Scientist: How does a binder cover aromatic and aliphatic side chains on a protein's strands while accommodating the charged loop beside them? That is the problem at this site on an ImmA/IrrE family metallo-endopeptidase.

The target, possibly one domain of the protein, is: MEIERKIRQLIHQYKTDNPFALAEAKNIHVIYGDLGGKLGNYLKYKRSKFILIDDKRTPQDMLNFVCAHELGHALCTPDDNTQWLKTYTMSINANKVEHVANRFAVELLLNDEYISNNKDRSLYDLAKCRGVPEQFIQLKNE

The starting 83-residue minibinder is: SKLKSKKARAALKKLLLKITAETTFESVAEEISKIVKTEKAKKIYDEVMAMYKADLPGVPGKMEKVHNLAMAQDVADLIIEAN

Folding the sequences together gives this model.
């Protein structure tokens, strides 16, 4: 419920559901480079937020999902503790943080306006078009 | 004025788009200095820029772009407010 409301507010305020456009609107820097096997990462450095994407390893049709996932970290769990948890990976809270980021990405990319404007297509097909992995579709409206 | 702030924000966006892994700290600092319009902003520029410069030797080469982007954004925000 809170994530869905945040998504509606973002789309209303910025008139877009494009995660790259939203990152720009929120002054979050998107930079590309080798991430040692990871497809994306979120980093807060000084007062600035960064989304790092490996655009060489990331399939073209998944770039929006990778960006939306990292945007979820930036907007929902932005503080230094979140970055520390990602670095150390094995804490109980790491799974909660990743779940929030995945929920954010799903709700943004499969937002209600997008679905209503594409009523002739299944949710599965719409997810495929926006690079949302099939197993995450069930997160919609959770 | 709002016109001066709008021009400064446009200049900042242009600078951010030009920062690459090859961009030096000094070249970014020089471009930001052009936004400074008041003595108050000059003092803030000098103080904050010195902090970023002092941190630079500890920044890995791969992370210099991140350091420069953070410096440009953070310093420019403070200068625009102070102008």
């Amino acid at each position: 419920m809170e994530i869905e409301r945040k998504i509606r507010q973002l789309i209303h305020q910025y008139k877009t559901d494009n995660p790259f456009a939203l990152a720009e609107a929120k002054n979050i820097h998107v930079i590309y480079g080798d991430l040692g096997g990871k497809l994306g990462n979120y980093l807060k450095y000084k007062r600035s937020k960064f989304i790092l994407i490996d655009d060489k390893r990331t399939p073209q049709d998944m770039l929006n999902f990778v960006c939306a996932h990292e945007l979820g970290h930036a907007l929902c769990t932005p503080d230094d503790n979140t970055q520390w948890l990602k670095t150390y990976t094995m804490s109980i809270n790491a799974n909660k943080v990743e779940h929030v980021a995945n929920r954010f990405a799903v709700e943004l990319l499969l937002n209600d306006e997008y679905i209503s404007n594409n009523k002739d297509r299944s949710l599965y097909d719409l997810a495929k078009c926006r690079g949302v992995p099939e197993q995450f579709i069930q997160l919609k409206n959770e | 004025s709002k016109l001066k702030s709008k021009k400064a924000r446009a200049a900042l966006k242009k600078l951010l788009l030009k920062i690459t892994a090859e961009t030096t700290f000094e070249s970014v600092a020089e471009e930001i200095s052009k936004i400074v319009k008041t003595e108050k902003a000059k003092k803030i520029y000098d103080e904050v820029m010195a902090m970023y410069k002092a941190d630079l030797p500890g920044v890995p080469g791969k992370m210099e772009k991140v350091h420069n982007l953070a410096m440009a954004q953070d310093v420019a925000d403070l200068i625009i407010e102070a102008n």

Colleague: Every structure and binding effect here is a computed estimate, plausible but unmeasured. The binder's fourth helix lies across target Ile31, Tyr45 and Phe50, while its third meets target Lys46 in the loop. Each round modifies the template, meaning the best design so far.

Scientist: Is the variant with D55E, L69D and D74N better, worse or the same as the start?

Colleague: Worse, by prediction. In the template, binder Asp55 forms a salt bridge with target Lys46, Leu69 rests on target Phe50, and Asp74 hydrogen-bonds to the target's Arg47 backbone and Ser48. The variant cannot be placed reliably. A carboxylate beside an aromatic ring may be costly, but the substitutions cannot be judged separately.

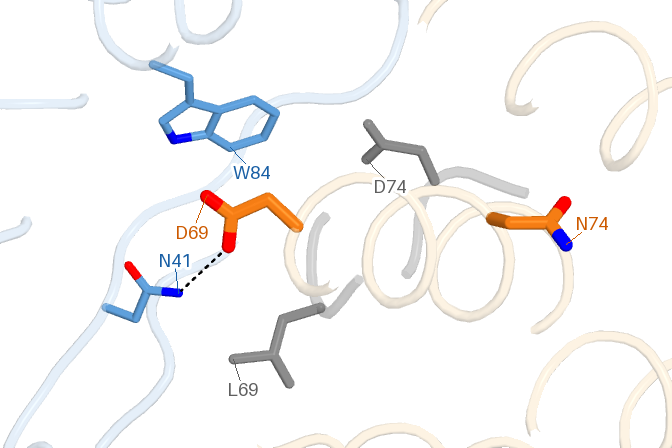
D74N and L69D are shown near target Asn41 and Trp84, with the old binder overlaid on the new pose, old side chains gray, new ones orange and target residues blue. Throughout, dashed lines are the polar contacts of just the one model drawn; the description keeps to bonds found in a majority of the models.

Scientist: Does binding rise after V59Y, Q73L and D74E?

Colleague: No, it is predicted to fall. The binder's loop residue Val59 only grazes target Tyr45, as Gln73 does target His29 and Ser48. No dependable arrangement emerges afterward. Glutamate keeps the charge at binder position 74, but its extra length may spoil the hydrogen bonds.

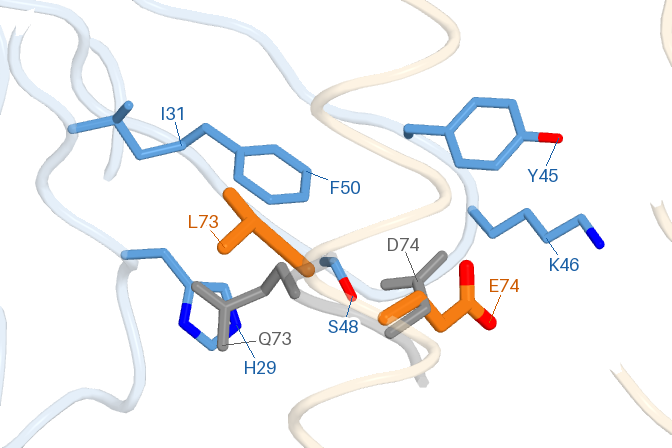
D74E and Q73L are shown near target His29, Tyr45, Lys46 and Ser48, with the old binder overlaid on the new pose.

Scientist: Is the version with L16V and D74F a better binder?

Colleague: No, it is modelled as a poorer one, with uncertain placement. Shortening Leu16 in the binder's first helix could withdraw it from target His29, and phenylalanine cannot reproduce the side-chain hydrogen bonds of binder Asp74.

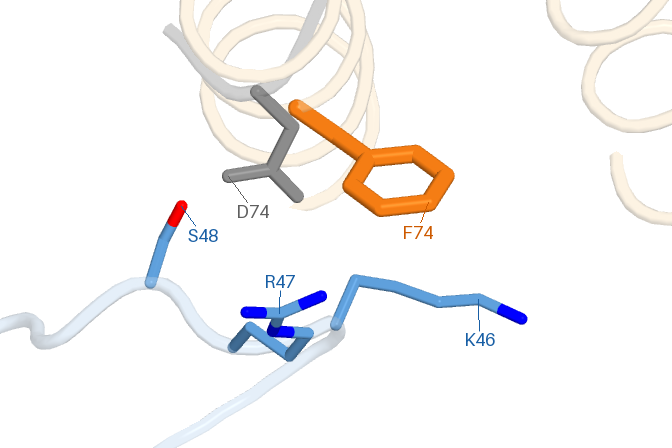
D74F is shown with target Lys46, Arg47 and Ser48.

Scientist: Are L69F and D74Y bad news for binding?

Colleague: Yes, predicted binding suffers. Rings replace the binder's leucine against target Phe50 and its aspartate beside target Arg47. Added bulk or lost charge could be responsible, though the new contacts are unresolved.

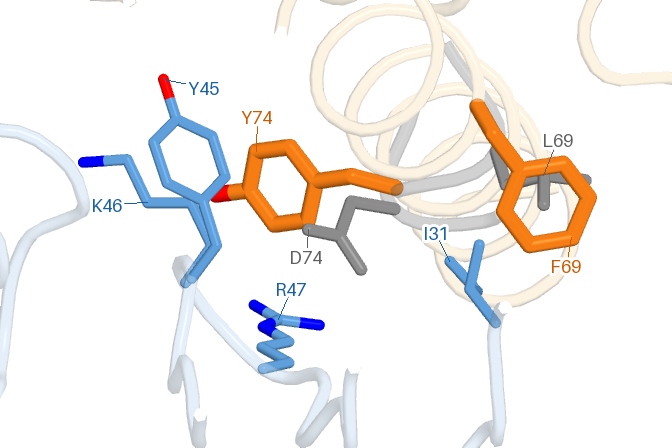
D74Y and L69F are shown near target Ile31, Tyr45, Lys46 and Arg47, with the old binder overlaid on the new pose.

Scientist: Will A70N, Q73S and D74V let the binder engage more strongly?

Colleague: No, less strongly, in a prediction that settles on no clear complex. Binder Ala70 nestles among target Tyr45, Lys46 and Phe50, where asparagine may fit poorly. Valine also removes the polar group that binder Asp74 offers the target loop.

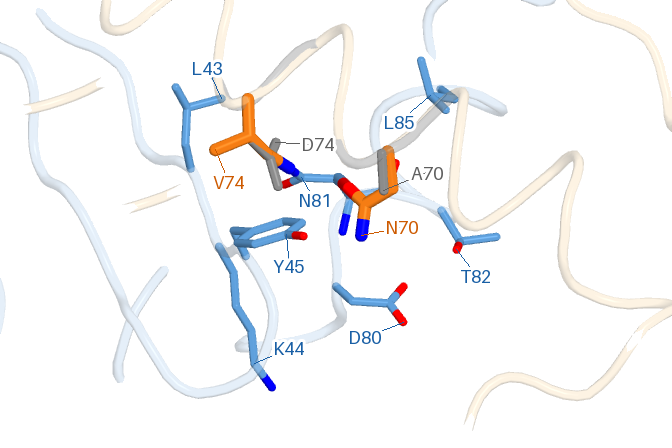
A70N and D74V are shown near target Leu43, Tyr45 and Asn81, with the old binder overlaid on the new pose.

Scientist: How does Y52Q with A70L compare: better, worse or the same?

Colleague: Worse, as computed, and without a trustworthy geometry. Binder Tyr52, in the third helix, lies against target Lys46, and glutamine offers less surface for that lysine's hydrocarbon stem. Leucine may also overfill the space around binder Ala70.

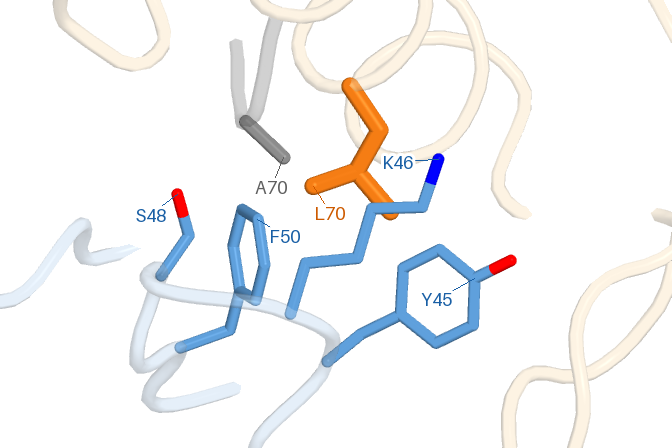
A70L is shown with target Tyr45, Lys46, Ser48 and Phe50.

Scientist: Tell me whether binding rises after H67Q and L69F.

Colleague: No, it is expected to fall. Binder His67 both touches and hydrogen-bonds to target Tyr45. Glutamine can hydrogen-bond but lacks the ring, while the new phenylalanine may crowd target Phe50. With the variant's position unsettled, both explanations are tentative.

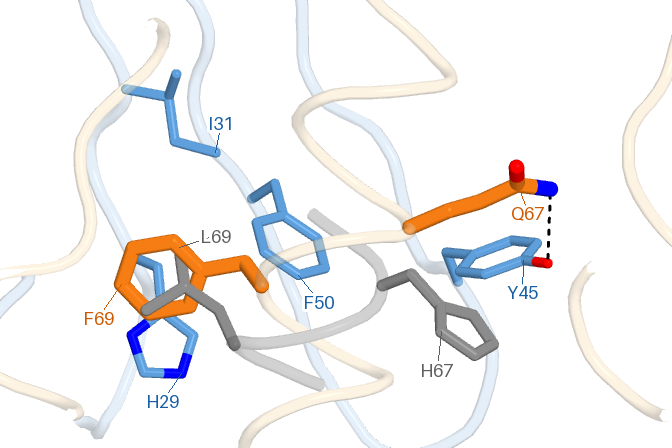
L69F and H67Q are shown with target His29, Ile31, Tyr45 and Phe50.

Scientist: Do Y52Q and V66I make a better binder?

Colleague: No, a poorer one by prediction, with no reliable fit. Binder Val66 sits against target Tyr45 and Phe50, where an extra carbon might be awkward. Losing the binder's Tyr52 ring from target Lys46 could equally explain it.

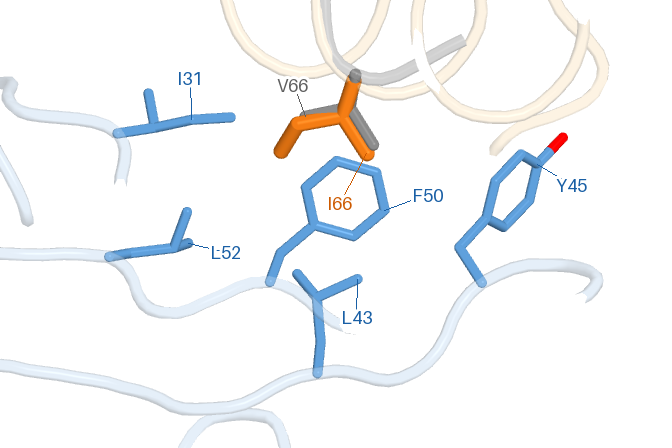
V66I is shown with target Ile31, Leu43, Tyr45, Phe50 and Leu52.

Scientist: Do V66L and Q73R spell trouble?

Colleague: Yes, computed binding suffers, and the placement is doubtful. Leucine changes the shape presented to target Tyr45 and Phe50. Arginine replaces a glancing contact near target His29 and may be unwelcome so close to the target's positive loop.

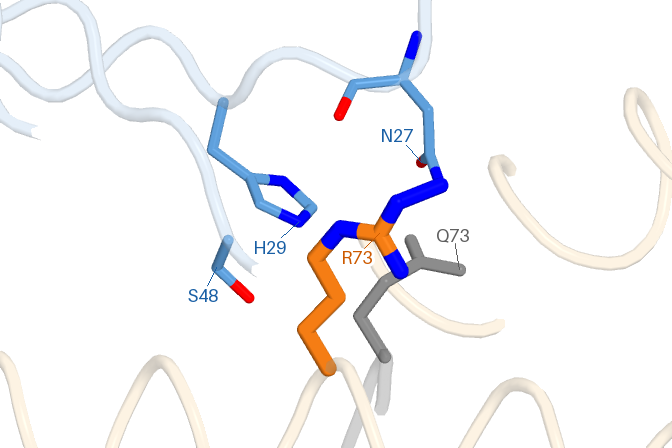
Q73R is shown with target Asn27, His29 and Ser48.

Scientist: Will Y52R and L78Q strengthen engagement?

Colleague: No, they are predicted to weaken it, so the start remains the template. Binder Leu78 only brushes target Arg47, whereas Tyr52 leans on target Lys46, which could repel an arginine. No credible complex is available to confirm that.

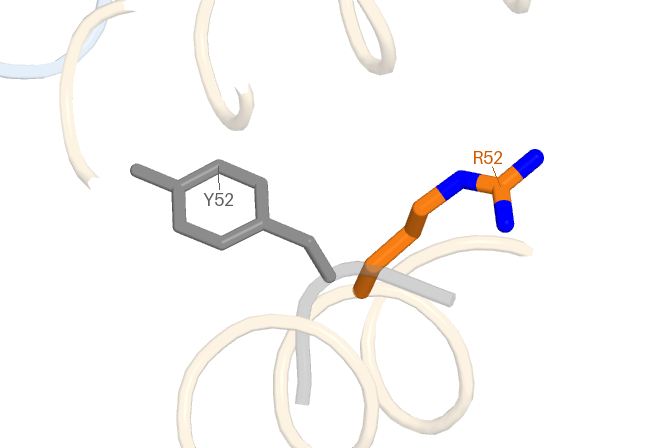
Y52R is shown with the old binder overlaid on the new pose and no target residue close enough to draw.

Scientist: Is M51E with L69I better, worse or the same?

Colleague: Better, by prediction, and it becomes the template. Binder Met51 has no steady partner, but Glu51 forms a salt bridge with target Lys46. Binder Ile69 keeps target Phe50 and adds His29 and Ile31. Elsewhere, binder Asp74 trades its hydrogen bonds for a salt bridge with target Arg47, and binder Leu16 loosens from target His29. Charge pairing and packing may both contribute.

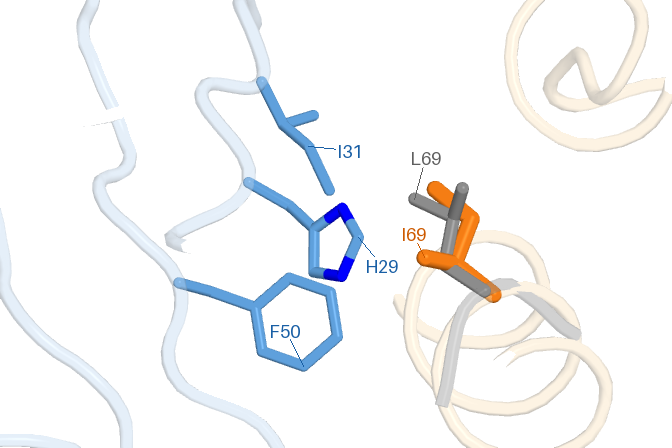
L69I is shown with target His29, Ile31 and Phe50.

Scientist: Does binding rise with L16F and D55T?

Colleague: No, the prediction falls sharply and gives no secure pose. Threonine cannot preserve the salt bridge from binder Asp55 to target Lys46. Binder Leu16 now only skims target His29, though a bulky ring there could still interfere.

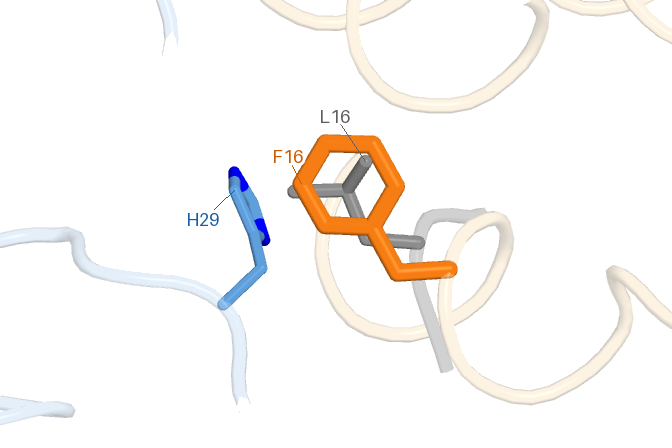
L16F is shown with target His29.

Scientist: Is the version with E51A, D55W and V66I a better binder?

Colleague: No, it is modelled as far poorer. Both binder carboxylates paired with target Lys46 disappear, which is a plausible cause. The new interface is undefined, and the effect of V66I beside target Tyr45 and Phe50 again cannot be separated.

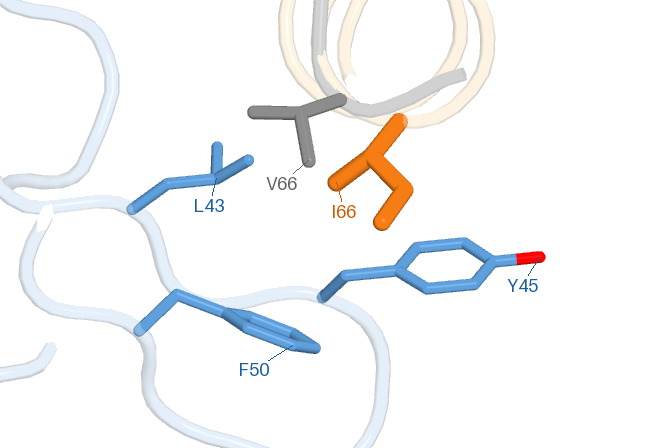
V66I is shown near target Leu43, Tyr45 and Phe50, with the old binder overlaid on the new pose.

Scientist: Are A70H and Q73Y bad news?

Colleague: Yes, predicted binding suffers greatly, with no convincing arrangement. Histidine probably needs more room than binder Ala70 has against target Tyr45 and Phe50. Tyrosine adds further bulk where binder Gln73 lightly meets target Asn27, His29 and Ser48.

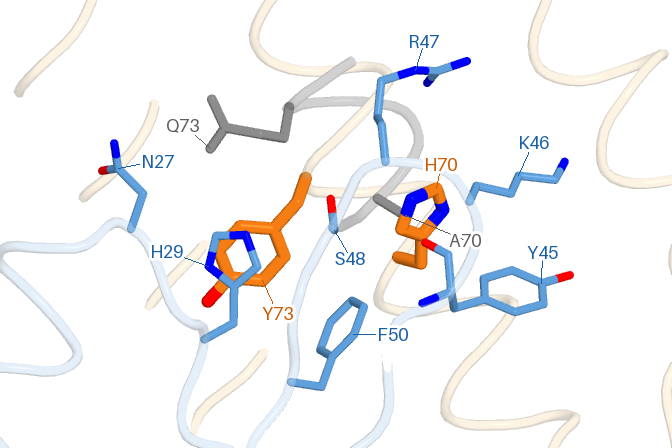
A70H and Q73Y are shown with target residues including Asn27, His29, Tyr45 and Phe50.

Scientist: Will L16M, L17K and K65Q let it engage more strongly?

Colleague: Yes, far more strongly by prediction, making this the template. Binder Leu17 has no lasting contact, whereas Lys17 forms a salt bridge with Glu24 on a target helix. Binder Met16 still only grazes target His29, and Gln65 rests on target Ile31 just as lysine does.

Binder Lys62 also gains a hydrogen bond to the target's Asp34 backbone and contact with Leu35, and binder Met63 meets target Leu43. Packing is lost between binder Ile69 and target Ile31, and between binder Asp74 and target Arg47. The broader interface may explain the gain, but no single substitution can take credit.

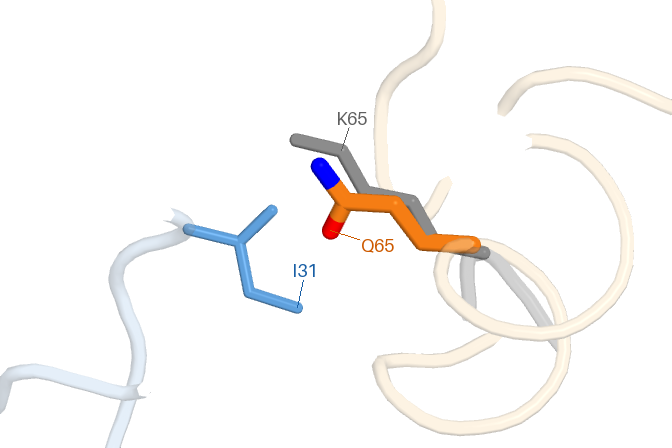
K65Q is shown with target Ile31.

Scientist: Is D55E with D74T better, worse or the same?

Colleague: Worse, as computed. Binder Glu55 retains the salt bridge to target Lys46, but Thr74 merely touches target Arg47 where aspartate pairs with its charge. Binder Glu51 also loses a salt bridge to that arginine, Tyr52 leaves target Lys46, and Lys62 loses its hydrogen bond. New packing of binder Ile69 on target Ile31, and of binder Ala70 and Met71 on target Lys46, apparently fails to compensate.

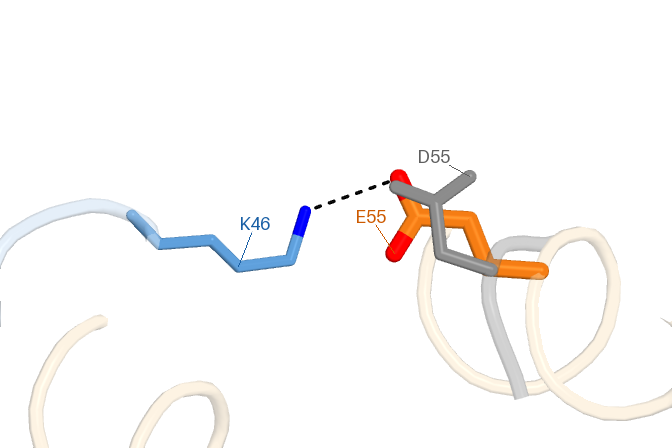
D55E is shown with target Lys46.

Scientist: Tell me whether binding rises after K62Q and I69V.

Colleague: Yes, it is predicted to rise, and both enter the template. Binder Gln62 gives up lysine's hold on target Asp34 and Leu35, only brushing that region, while Val69 keeps target His29 and Phe50. Binder Lys13 gains a hydrogen bond to target Asn27, and Glu51 settles against target Lys46. The substituted residues' own contacts do not explain the gain, though a subtle repositioning might.

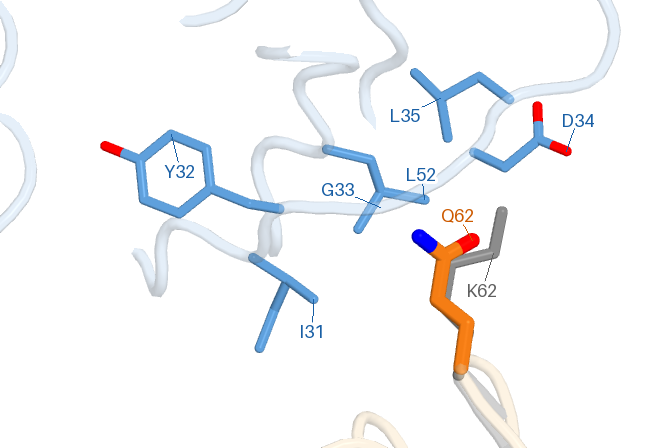
K62Q is shown with target Ile31, Tyr32, Gly33, Asp34, Leu35 and Leu52.

Scientist: Do Y52Q and A70S make a better binder?

Colleague: No, a far poorer one by prediction, so the template stays. Binder Gln52 hardly reaches target Lys46, which tyrosine lies against, and Ser70 keeps target Tyr45 but loses Phe50. Binder Glu51 loses its packing and salt bridge with target Lys46, and Lys13 its hydrogen bond to target Asn27. The ring may help position the target lysine, and a hydroxyl may suit the aromatic patch poorly.

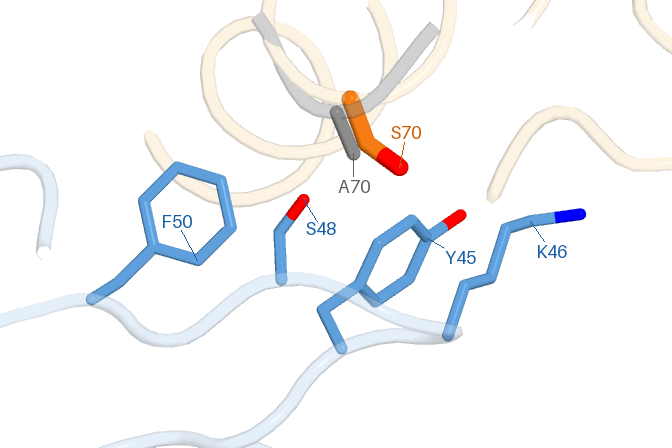
A70S is shown with target Tyr45, Lys46, Ser48 and Phe50.

Scientist: Which design ranks highest overall?

Colleague: The one carrying L16M, L17K, M51E, K62Q, K65Q and L69V relative to the start, which it far surpasses in predicted binding. Its interface is modelled with confidence.

Its sequence is: SKLKSKKARAALKKLMKKITAETTFESVAEEISKIVKTEKAKKIYDEVMAEYKADLPGVPGQMEQVHNVAMAQDVADLIIEAN

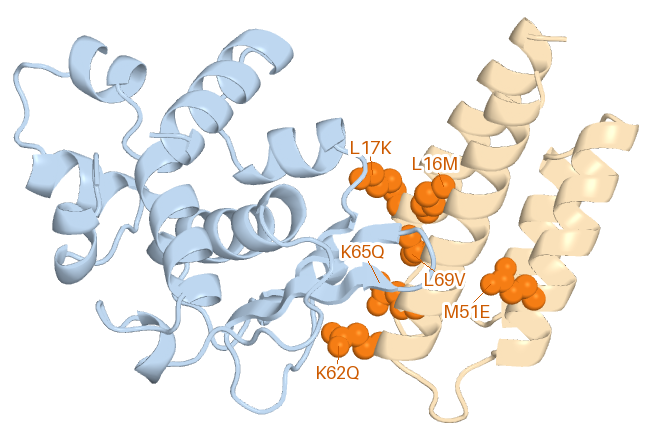
The whole final complex is shown with the target pale blue, the binder pale orange and side chains that differ from the start as orange spheres.

Scientist: What does this target want from a binder?

Colleague: The predictions favor acidic side chains around the target's positive loop: binder Glu51 and Asp55 for target Lys46, with Tyr52 alongside, and binder Glu51 and Asp74 for target Arg47. Over the target's Tyr45 and Phe50, they favor the binder's compact, nonpolar Val66, Val69 and Ala70, with His67 hydrogen-bonding to the tyrosine. Binder Met63 and Gln65 extend the packing to target Leu43 and Ile31. At the edge, binder Lys13, Lys17 and Gln73 supply polar partners for target Asn27, Glu24 and His29, respectively.

They disfavor removing those acids, replacing binder Tyr52, making Ala70 larger or polar, and putting a ring or a charge at binder position 69. Since every round combines substitutions, each of these preferences remains an inference.